# Designing a minibinder for a *Malikia spinosa* endonuclease domain protein

The site on this target, a PD(D/E)XK endonuclease domain-containing protein from *Malikia spinosa*, combines nonpolar helical surface, a strand with backbone available for pairing, and scattered charges. A binder has to cover the greasy side chains while satisfying the polar groups it takes out of water. Every effect described here rests on a computer's assessment of a modelled complex, so neither structures nor outcomes are measured.

Target sequence: MMADTVSAIRESSMIKSGALGELAAMKHFLSLGYEAYTAVTDSSTYDIILAKDGQLLRVEVKTTAARSRNNKGWVVHLKRVRPNKTQNKIHPFDSSRIDLLAVYITPLDRVVIFEARNLQQRSTLSILDGQLATLS

Starting binder, 93 residues: MKEIKIKVSAEEMIEAILNVPQGDVELHGFRAKDKNRIKYTEIDSKGNILTLEADIKEVKKIAEELMKHPENLSEYNKALLDVLLFVIKLAEQ

The two are predicted to dock like this:
Amino acid sequence: MMADTVSAIRESSMIKSGALGELAAMKHFLSLGYEAYTAVTDSSTYDIILAKDGQLLRVEVKTTAARSRNNKGWVVHLKRVRPNKTQNKIHPFDSSRIDLLAVYITPLDRVVIFEARNLQQRSTLSILDGQLATLS
Amino acid sequence: MKEIKIKVSAEEMIEAILNVPQGDVELHGFRAKDKNRIKYTEIDSKGNILTLEADIKEVKKIAEELMKHPENLSEYNKALLDVLLFVIKLAEQ
Repeated sequence: MMADTVSAIRESSMIKSGALGELAAMKHFLSLGYEAYTAVTDSSTYDIILAKDGQLLRVEVKTTAARSRNNKGWVVHLKRVRPNKTQNKIHPFDSSRIDLLAVYITPLDRVVIFEARNLQQRSTLSILDGQLATLS
Repeated sequence: MKEIKIKVSAEEMIEAILNVPQGDVELHGFRAKDKNRIKYTEIDSKGNILTLEADIKEVKKIAEELMKHPENLSEYNKALLDVLLFVIKLAEQ
């Protein structure tokens, strides 16, 4: 029976890079009273849709455990927000396609939220230890 | 643009959750309506909405039993059941 093979393929496509981050982000938003819906397919547009008070927000999730070279913060690669069908092109971050970026910092078990419009055209994001101390 | 709401058994809800990749579903998620009822919603690519509703205690029972043997679950299904149990935990507060 090929059912196990199909399930493994779908599993890989659904959670291939950031299952822990998506889980953490879901829990974070649910704790804040949002309805949260996760994308079933491996879409390049967004990972989570939030609903609250008649508003919808599109969320992309990134996971990091990478320290900056100076060891003063965490580094997140924003390299591309892919169009649905283009796999061979590198795209700068396009803030028009999502509303929020949720960053899960694995060693800290912590989710940090950014407004996507503030990240336009960036390829990386640094989250400094001092910034985290003030964000609670 | 249709919304269908169906009351189902806990077994039927769990089966639907664990088999979600089979169709034209774009988005899915859980929410508790209250401390007694759990909802599972699917939204397809055309915007059609299917919401299943079941007894929260019976769903919790099945989900916890499945998580006793995580070696029998895909990583995706473990993550889904973990979110489901978290939603139930919030409802119990």

At the outset, the binder's second strand pairs with the target's backbone at Thr38 and Val40, while its third helix lies against the target's Ile15, Leu23, Lys27 and Leu30. Each variant carries one mutation in the binder and is compared with the parent, the best design up to that point.

## Phenylalanine in place of His28

This mutation is predicted to strengthen binding, and the variant becomes the parent. Both residues, on the binder's second strand, form a backbone hydrogen bond with the target's Thr38 and rest against Thr38 and Val40. A nonpolar ring plausibly suits their methyl groups better than an imidazole does. The pose also shifts, bringing the binder's Leu80 onto the target's Leu23, so the benefit may not be wholly local.

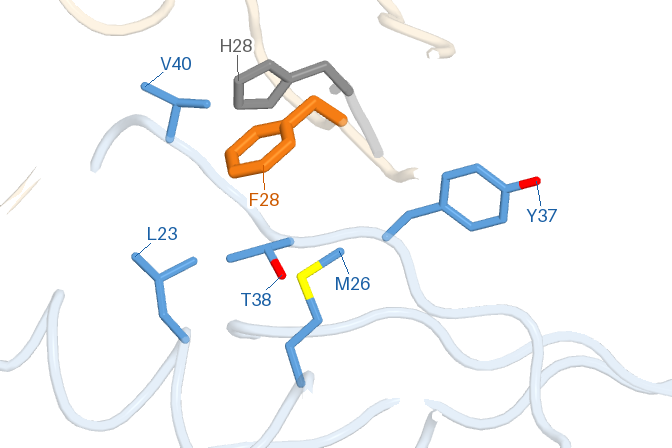
Phenylalanine (orange) in place of His28 (gray), with the target's Leu23, Met26, Tyr37, Thr38 and Val40 in blue. Dashes in these pictures mark polar contacts in a single prediction; some don't hold up in repeat predictions, and the text doesn't count them.

## Methionine in place of Tyr76

The methionine variant is expected to be a much weaker binder, and the parent stays. Tyr76, on the third helix, covers the target's Ile15, Ala19 and Leu23. With methionine, no reliable binding arrangement emerges, so its contacts cannot be described. A flexible chain may be a poor substitute for tyrosine's broad ring and polar tip.

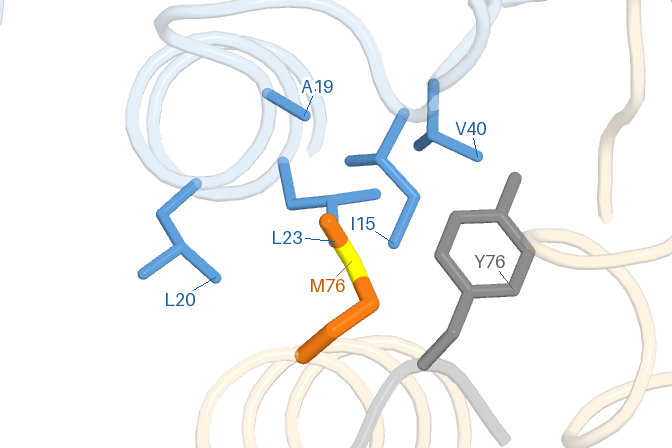
Methionine in place of Tyr76, with the target's Ile15, Ala19, Leu20, Leu23 and Val40.

## Glutamate in place of Arg31

Reversing this charge is predicted to be harmful and is not kept. Arg31, on the second strand, lies against the target's Glu35 and hydrogen-bonds to its Tyr37. Glutamate loses that bond and puts a negative charge near Glu35, making repulsion a likely cause. The binder's Lys33 forms a salt bridge with Glu35, but its Leu27 loses contact with the target's Tyr37.

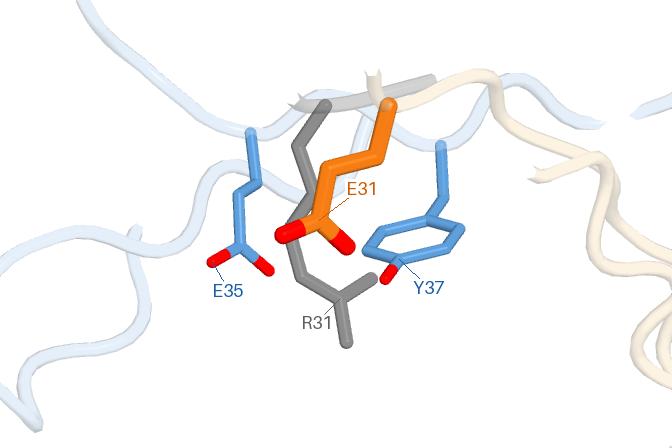
Glutamate in place of Arg31, with the target's Glu35 and Tyr37.

## Tyrosine in place of Leu27

Tyrosine here is predicted to strengthen binding greatly, and this variant, which retains Phe28, becomes the parent. From the second strand, leucine touches the target's Tyr37, Thr38, Ala39, Tyr46 and Ile49. Tyrosine keeps them all, reaches Ser44 and adds a hydrogen bond to the backbone of Tyr46. Its ring appears to fill the space more completely while delivering a polar group to a suitable partner.

Elsewhere, the binder's Phe30 and Ile43 settle onto the target's Met26 and Tyr37, respectively, while its Asp82 and Val83 give up some packing against the target's helix.

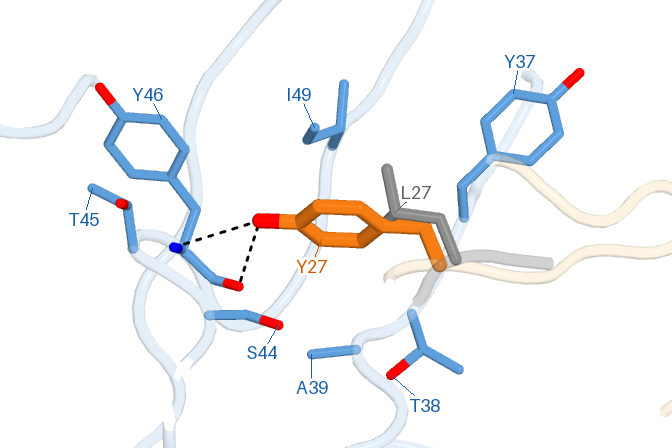
Tyrosine in place of Leu27, with the target's Tyr37, Thr38, Ala39, Ser44, Thr45, Tyr46 and Ile49.

## Arginine in place of Tyr76

A weaker binder is expected from this mutation, so tyrosine stays. In the current parent, Tyr76 spans the target's Arg10, Ile15, Ala19 and Leu23, whereas arginine holds only Ile15. A slender, charged side chain probably covers this largely nonpolar patch poorly, and the target's Arg10 would be an unfavorable neighbor.

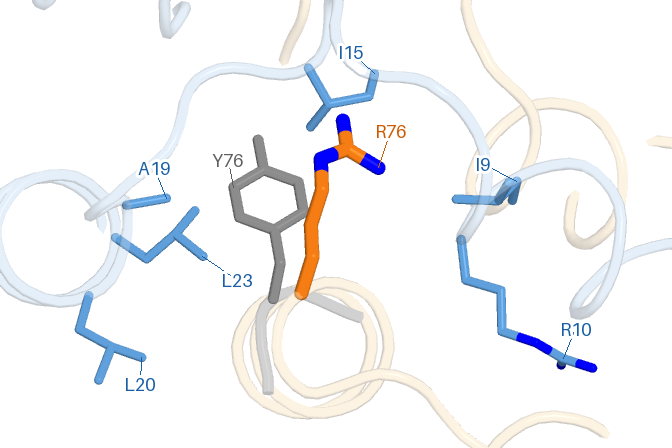
Arginine in place of Tyr76, with the target's Ile9, Arg10, Ile15, Ala19, Leu20 and Leu23.

## Lysine in place of Asn72

The mutation is predicted to be harmless, but offers no gain and is not adopted. Asn72, in a binder loop, only grazes the target's Val6, and lysine makes no lasting contact. A salt bridge appears between the binder's Lys33 and the target's Glu35 without evident benefit. This peripheral position seems to have little to lose.

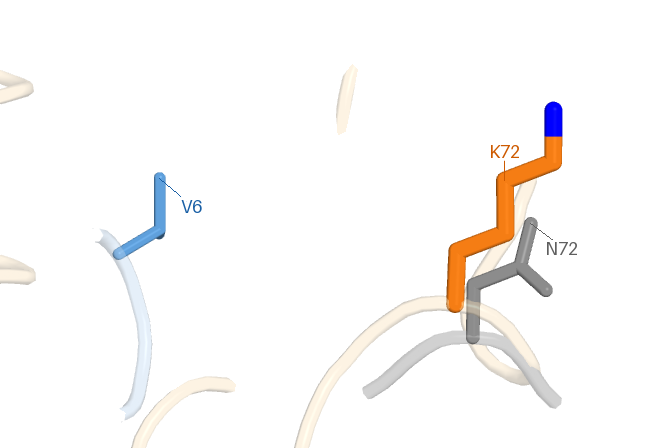
Lysine in place of Asn72, with the target's Val6.

## Lysine in place of Ser45

Predicted binding is essentially unchanged, and the parent stands. The binder's Ser45 sits in a loop with no consistent target contact, and the longer lysine just brushes the target's Ser43. The binder's Glu26 gains a hydrogen bond to the target's Ser44, but such bonds at an exposed edge may be worth little because water competes for them.

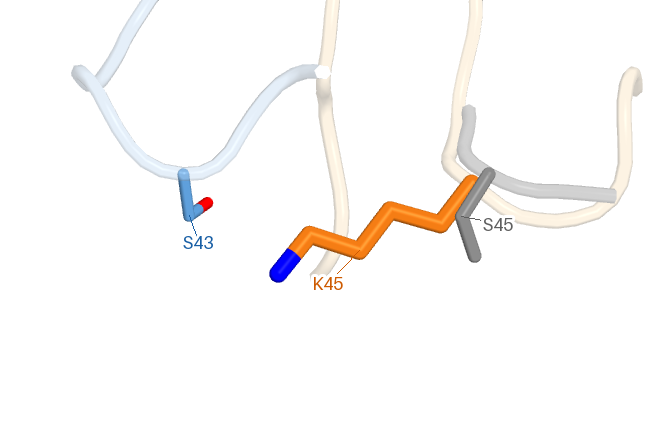
Lysine in place of Ser45, with the target's Ser43.

## Glycine in place of Pro21

This variant is expected to bind about as well as the parent and is set aside. Proline, in a binder loop, rests on the target's Val40, while glycine only skims Ser12, Met14, Ile15 and Val40. The binder's Asn19 gains contact with the target's Ile9 as its Ile43 leaves the target's Tyr37. Those changes may offset one another, and proline's rigidity seems dispensable.

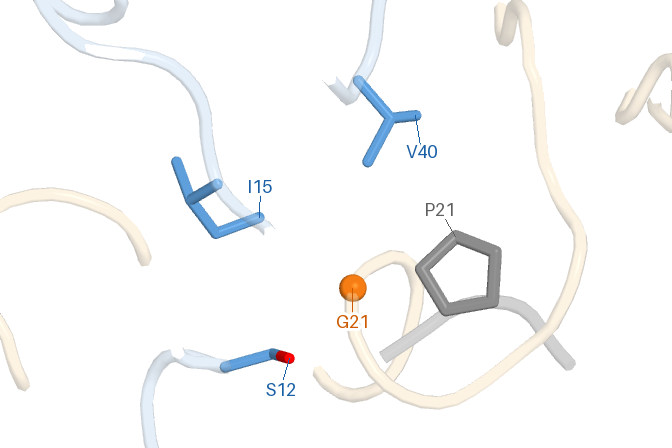
Glycine in place of Pro21, with the old binder laid onto the new pose and the target's Ser12, Ile15 and Val40 drawn.

## Phenylalanine in place of Tyr76

Removing the hydroxyl is predicted to weaken binding, and the mutation is dropped. Phenylalanine keeps none of tyrosine's steady contacts with the target's Arg10, Ile15, Ala19 and Leu23. The binder's Phe30 and Ile43 also lose their packing, although its Phe28 reaches the target's Met26 and its Glu26 bonds to the target's Ser44.

Taken with methionine and arginine, this suggests that the position needs both ring and hydroxyl. No hydrogen bond is identified for Tyr76, however, so the contacts leave the hydroxyl's role unexplained.

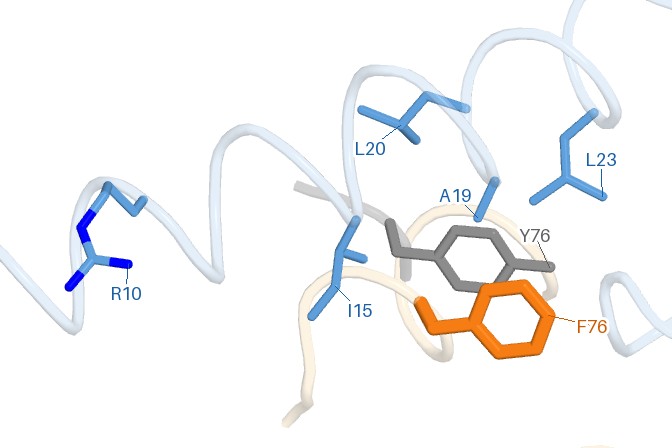
Phenylalanine in place of Tyr76, with the target's Arg10, Ile15, Ala19, Leu20 and Leu23.

## Alanine in place of Glu26

Shortening this side chain is predicted to be harmful, so glutamate remains. The second-strand backbone bond to the target's Val40 survives, but packing against the target's Ser44 gives way to a hydrogen bond involving backbone. The binder's Ile43 also parts from the target's Tyr37. Lost side-chain packing may account for the cost, as may alanine's weak preference for strands.

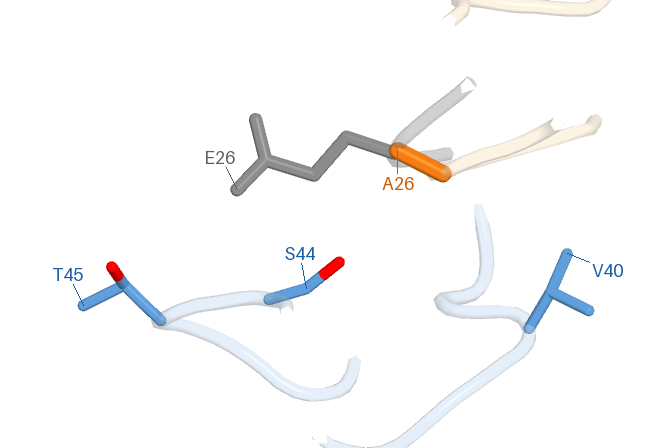
Alanine in place of Glu26, with the target's Val40, Ser44 and Thr45.

## Isoleucine in place of Leu66

Exchanging these isomers is predicted to be neutral, and leucine is retained. On the binder's second helix, Leu66 makes glancing contact with the target's Met2, while isoleucine sits against the target's Ala3. One small nonpolar contact near the end of the target chain seems as good as another.

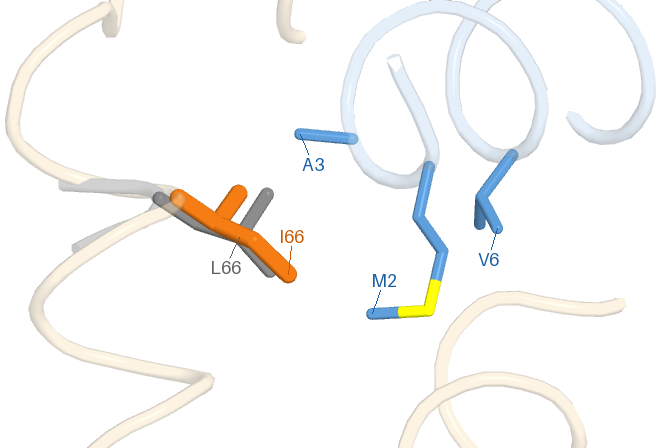
Isoleucine in place of Leu66, with the target's Met2, Ala3 and Val6.

## Valine in place of Ile62

Neither stronger nor weaker binding is expected, and the parent is unchanged. Neither residue at this second-helix position touches the target consistently. Losing a carbon here apparently leaves the binding surface undisturbed.

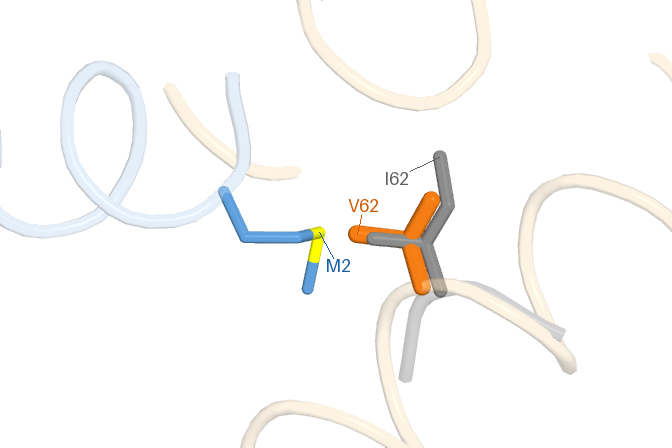
Valine in place of Ile62, with the target's Met2.

## Leucine in place of Phe86

Leucine is predicted to be harmless, though without an advantage that would carry it forward. Phe86, on the third helix, lies across the target's Lys27, Leu30 and Ser31, of which leucine keeps only Lys27. The binder's Leu90 also loses the target's Leu30, but its Val83 gains the target's Met26 and Lys27. The helix may compensate by redistributing its packing.

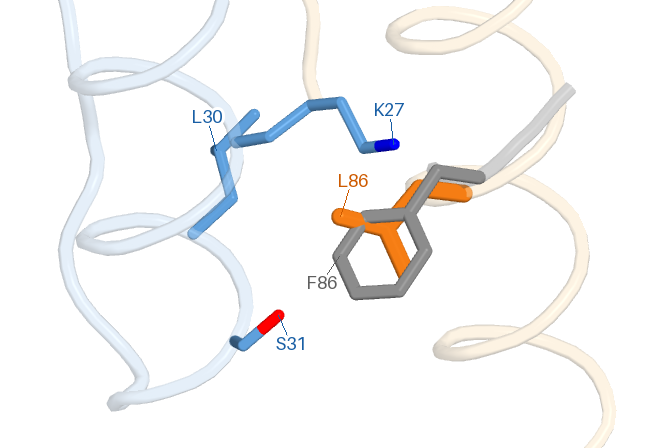
Leucine in place of Phe86, with the target's Lys27, Leu30 and Ser31.

## Threonine in place of Val83

This variant is expected to be a weaker binder and is discarded. Valine, on the third helix, presses on the target's Leu23, whereas threonine contacts the target's Lys27 instead. The binder's Phe30, Ile43 and Phe86 lose their contacts with the target's Met26, Tyr37 and Leu30, respectively. Since valine and threonine are similar in shape, the likely problem is a hydroxyl in nonpolar surroundings.

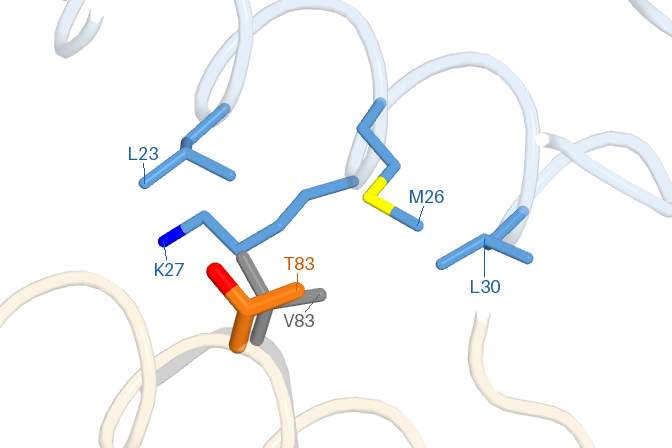
Threonine in place of Val83, with the target's Leu23, Met26, Lys27 and Leu30.

## Phenylalanine in place of Asn77

The mutation makes no appreciable difference to predicted binding, so asparagine stays. Both residues touch the target's Ile9 from the third helix. The ring finds no further partner, which suggests that added nonpolar bulk has little to cover here.

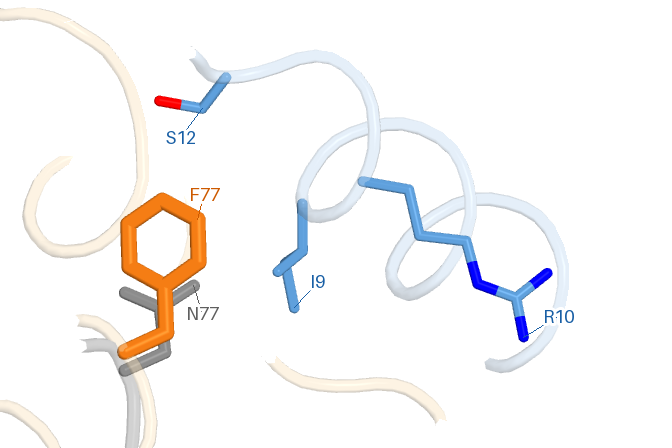
Phenylalanine in place of Asn77, with the target's Ile9, Arg10 and Ser12.

## Aspartate in place of Glu11

The shorter acid is predicted to be harmless but no better, and it is not taken up. The binder's Glu11, on the first helix, only just reaches the target's Met2, and aspartate has no stable contact. With the charge preserved, losing so faint a touch probably costs little.

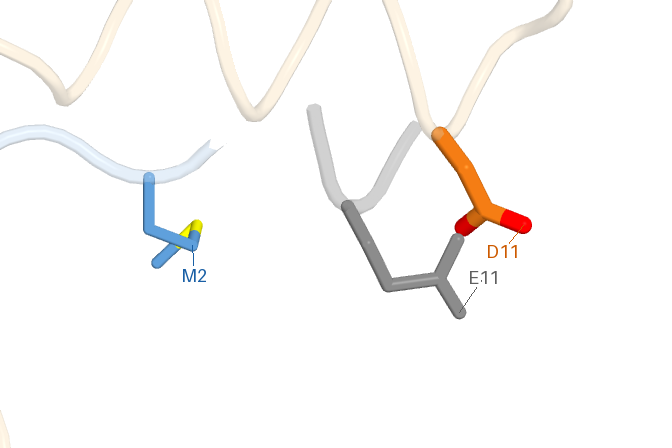
Aspartate in place of Glu11, with the target's Met2.

## Isoleucine in place of Val83

Binding is predicted to stay about level, leaving valine in the parent. Isoleucine preserves the contact with the target's Leu23 and adds Lys27, while the binder's Leu90 slips off the target's Leu30. Set beside threonine, this suggests that nonpolar character matters more here than a small difference in size.

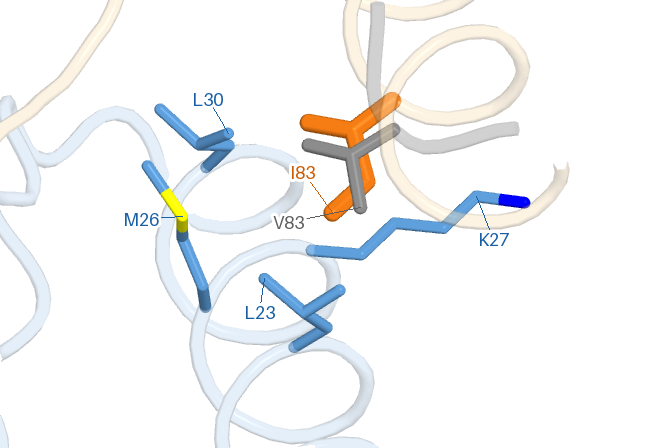
Isoleucine in place of Val83, with the target's Leu23, Met26, Lys27 and Leu30.

## Methionine in place of Arg31

This variant is expected to bind much as the parent does and is not carried forward. In this parent, Arg31 simply lies against the target's Glu35, and methionine does the same. A positive charge therefore seems unnecessary. The glutamate result, although obtained on an earlier parent, is better read as a cost of negative charge than as a need for arginine.

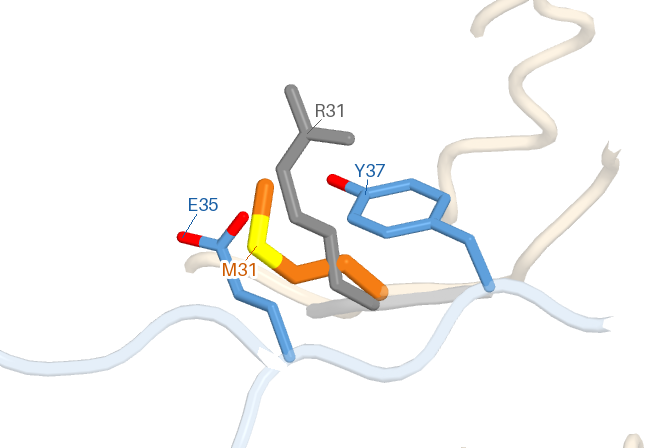
Methionine in place of Arg31, with the target's Glu35 and Tyr37.

## The resulting design

The best design overall carries tyrosine in place of Leu27 and phenylalanine in place of His28. It is expected to be a much stronger binder than the starting design, and its interface is modelled with confidence.

Final binder: MKEIKIKVSAEEMIEAILNVPQGDVEYFGFRAKDKNRIKYTEIDSKGNILTLEADIKEVKKIAEELMKHPENLSEYNKALLDVLLFVIKLAEQ

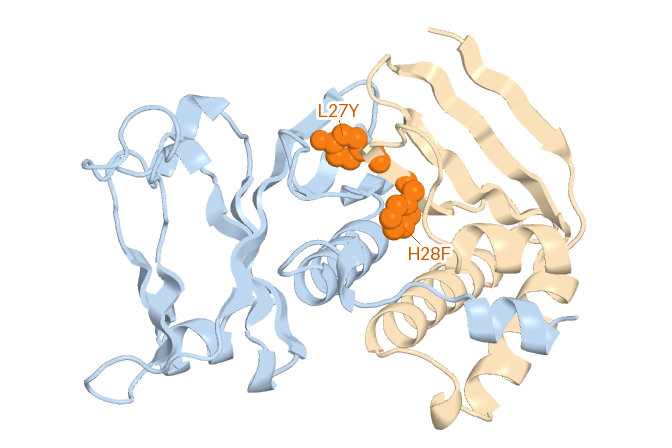
The whole final complex, with the target in pale blue, the binder in pale orange and the side chains that differ from the start as orange spheres.

## What this target wants from a binder

The predictions favor a binder strand paired with the target's Thr38 and Val40 and carrying adjacent aromatic residues. Tyrosine at binder position 27 brings the largest predicted gain, packing among the target's Tyr37, Ala39, Tyr46 and Ile49 and bonding to the backbone of Tyr46. Phenylalanine at position 28 suits the target's Thr38 and Val40. Glutamate is preferred to alanine at position 26, beside the target's Ser44.

On the third helix, they favor tyrosine at position 76, over the target's Arg10, Ile15, Ala19 and Leu23, and valine or isoleucine at position 83, against the target's Leu23. Position 86 accepts phenylalanine or leucine, and position 31 on the strand accepts arginine or methionine.

The predictions argue against an acid facing the target's Glu35, a polar side chain at position 83, and replacing Tyr76, even with phenylalanine. The mutations tried at binder positions 11, 21, 45, 62, 66, 72 and 77 leave predicted binding about the same, so these appear to offer some freedom of choice but no evident gain.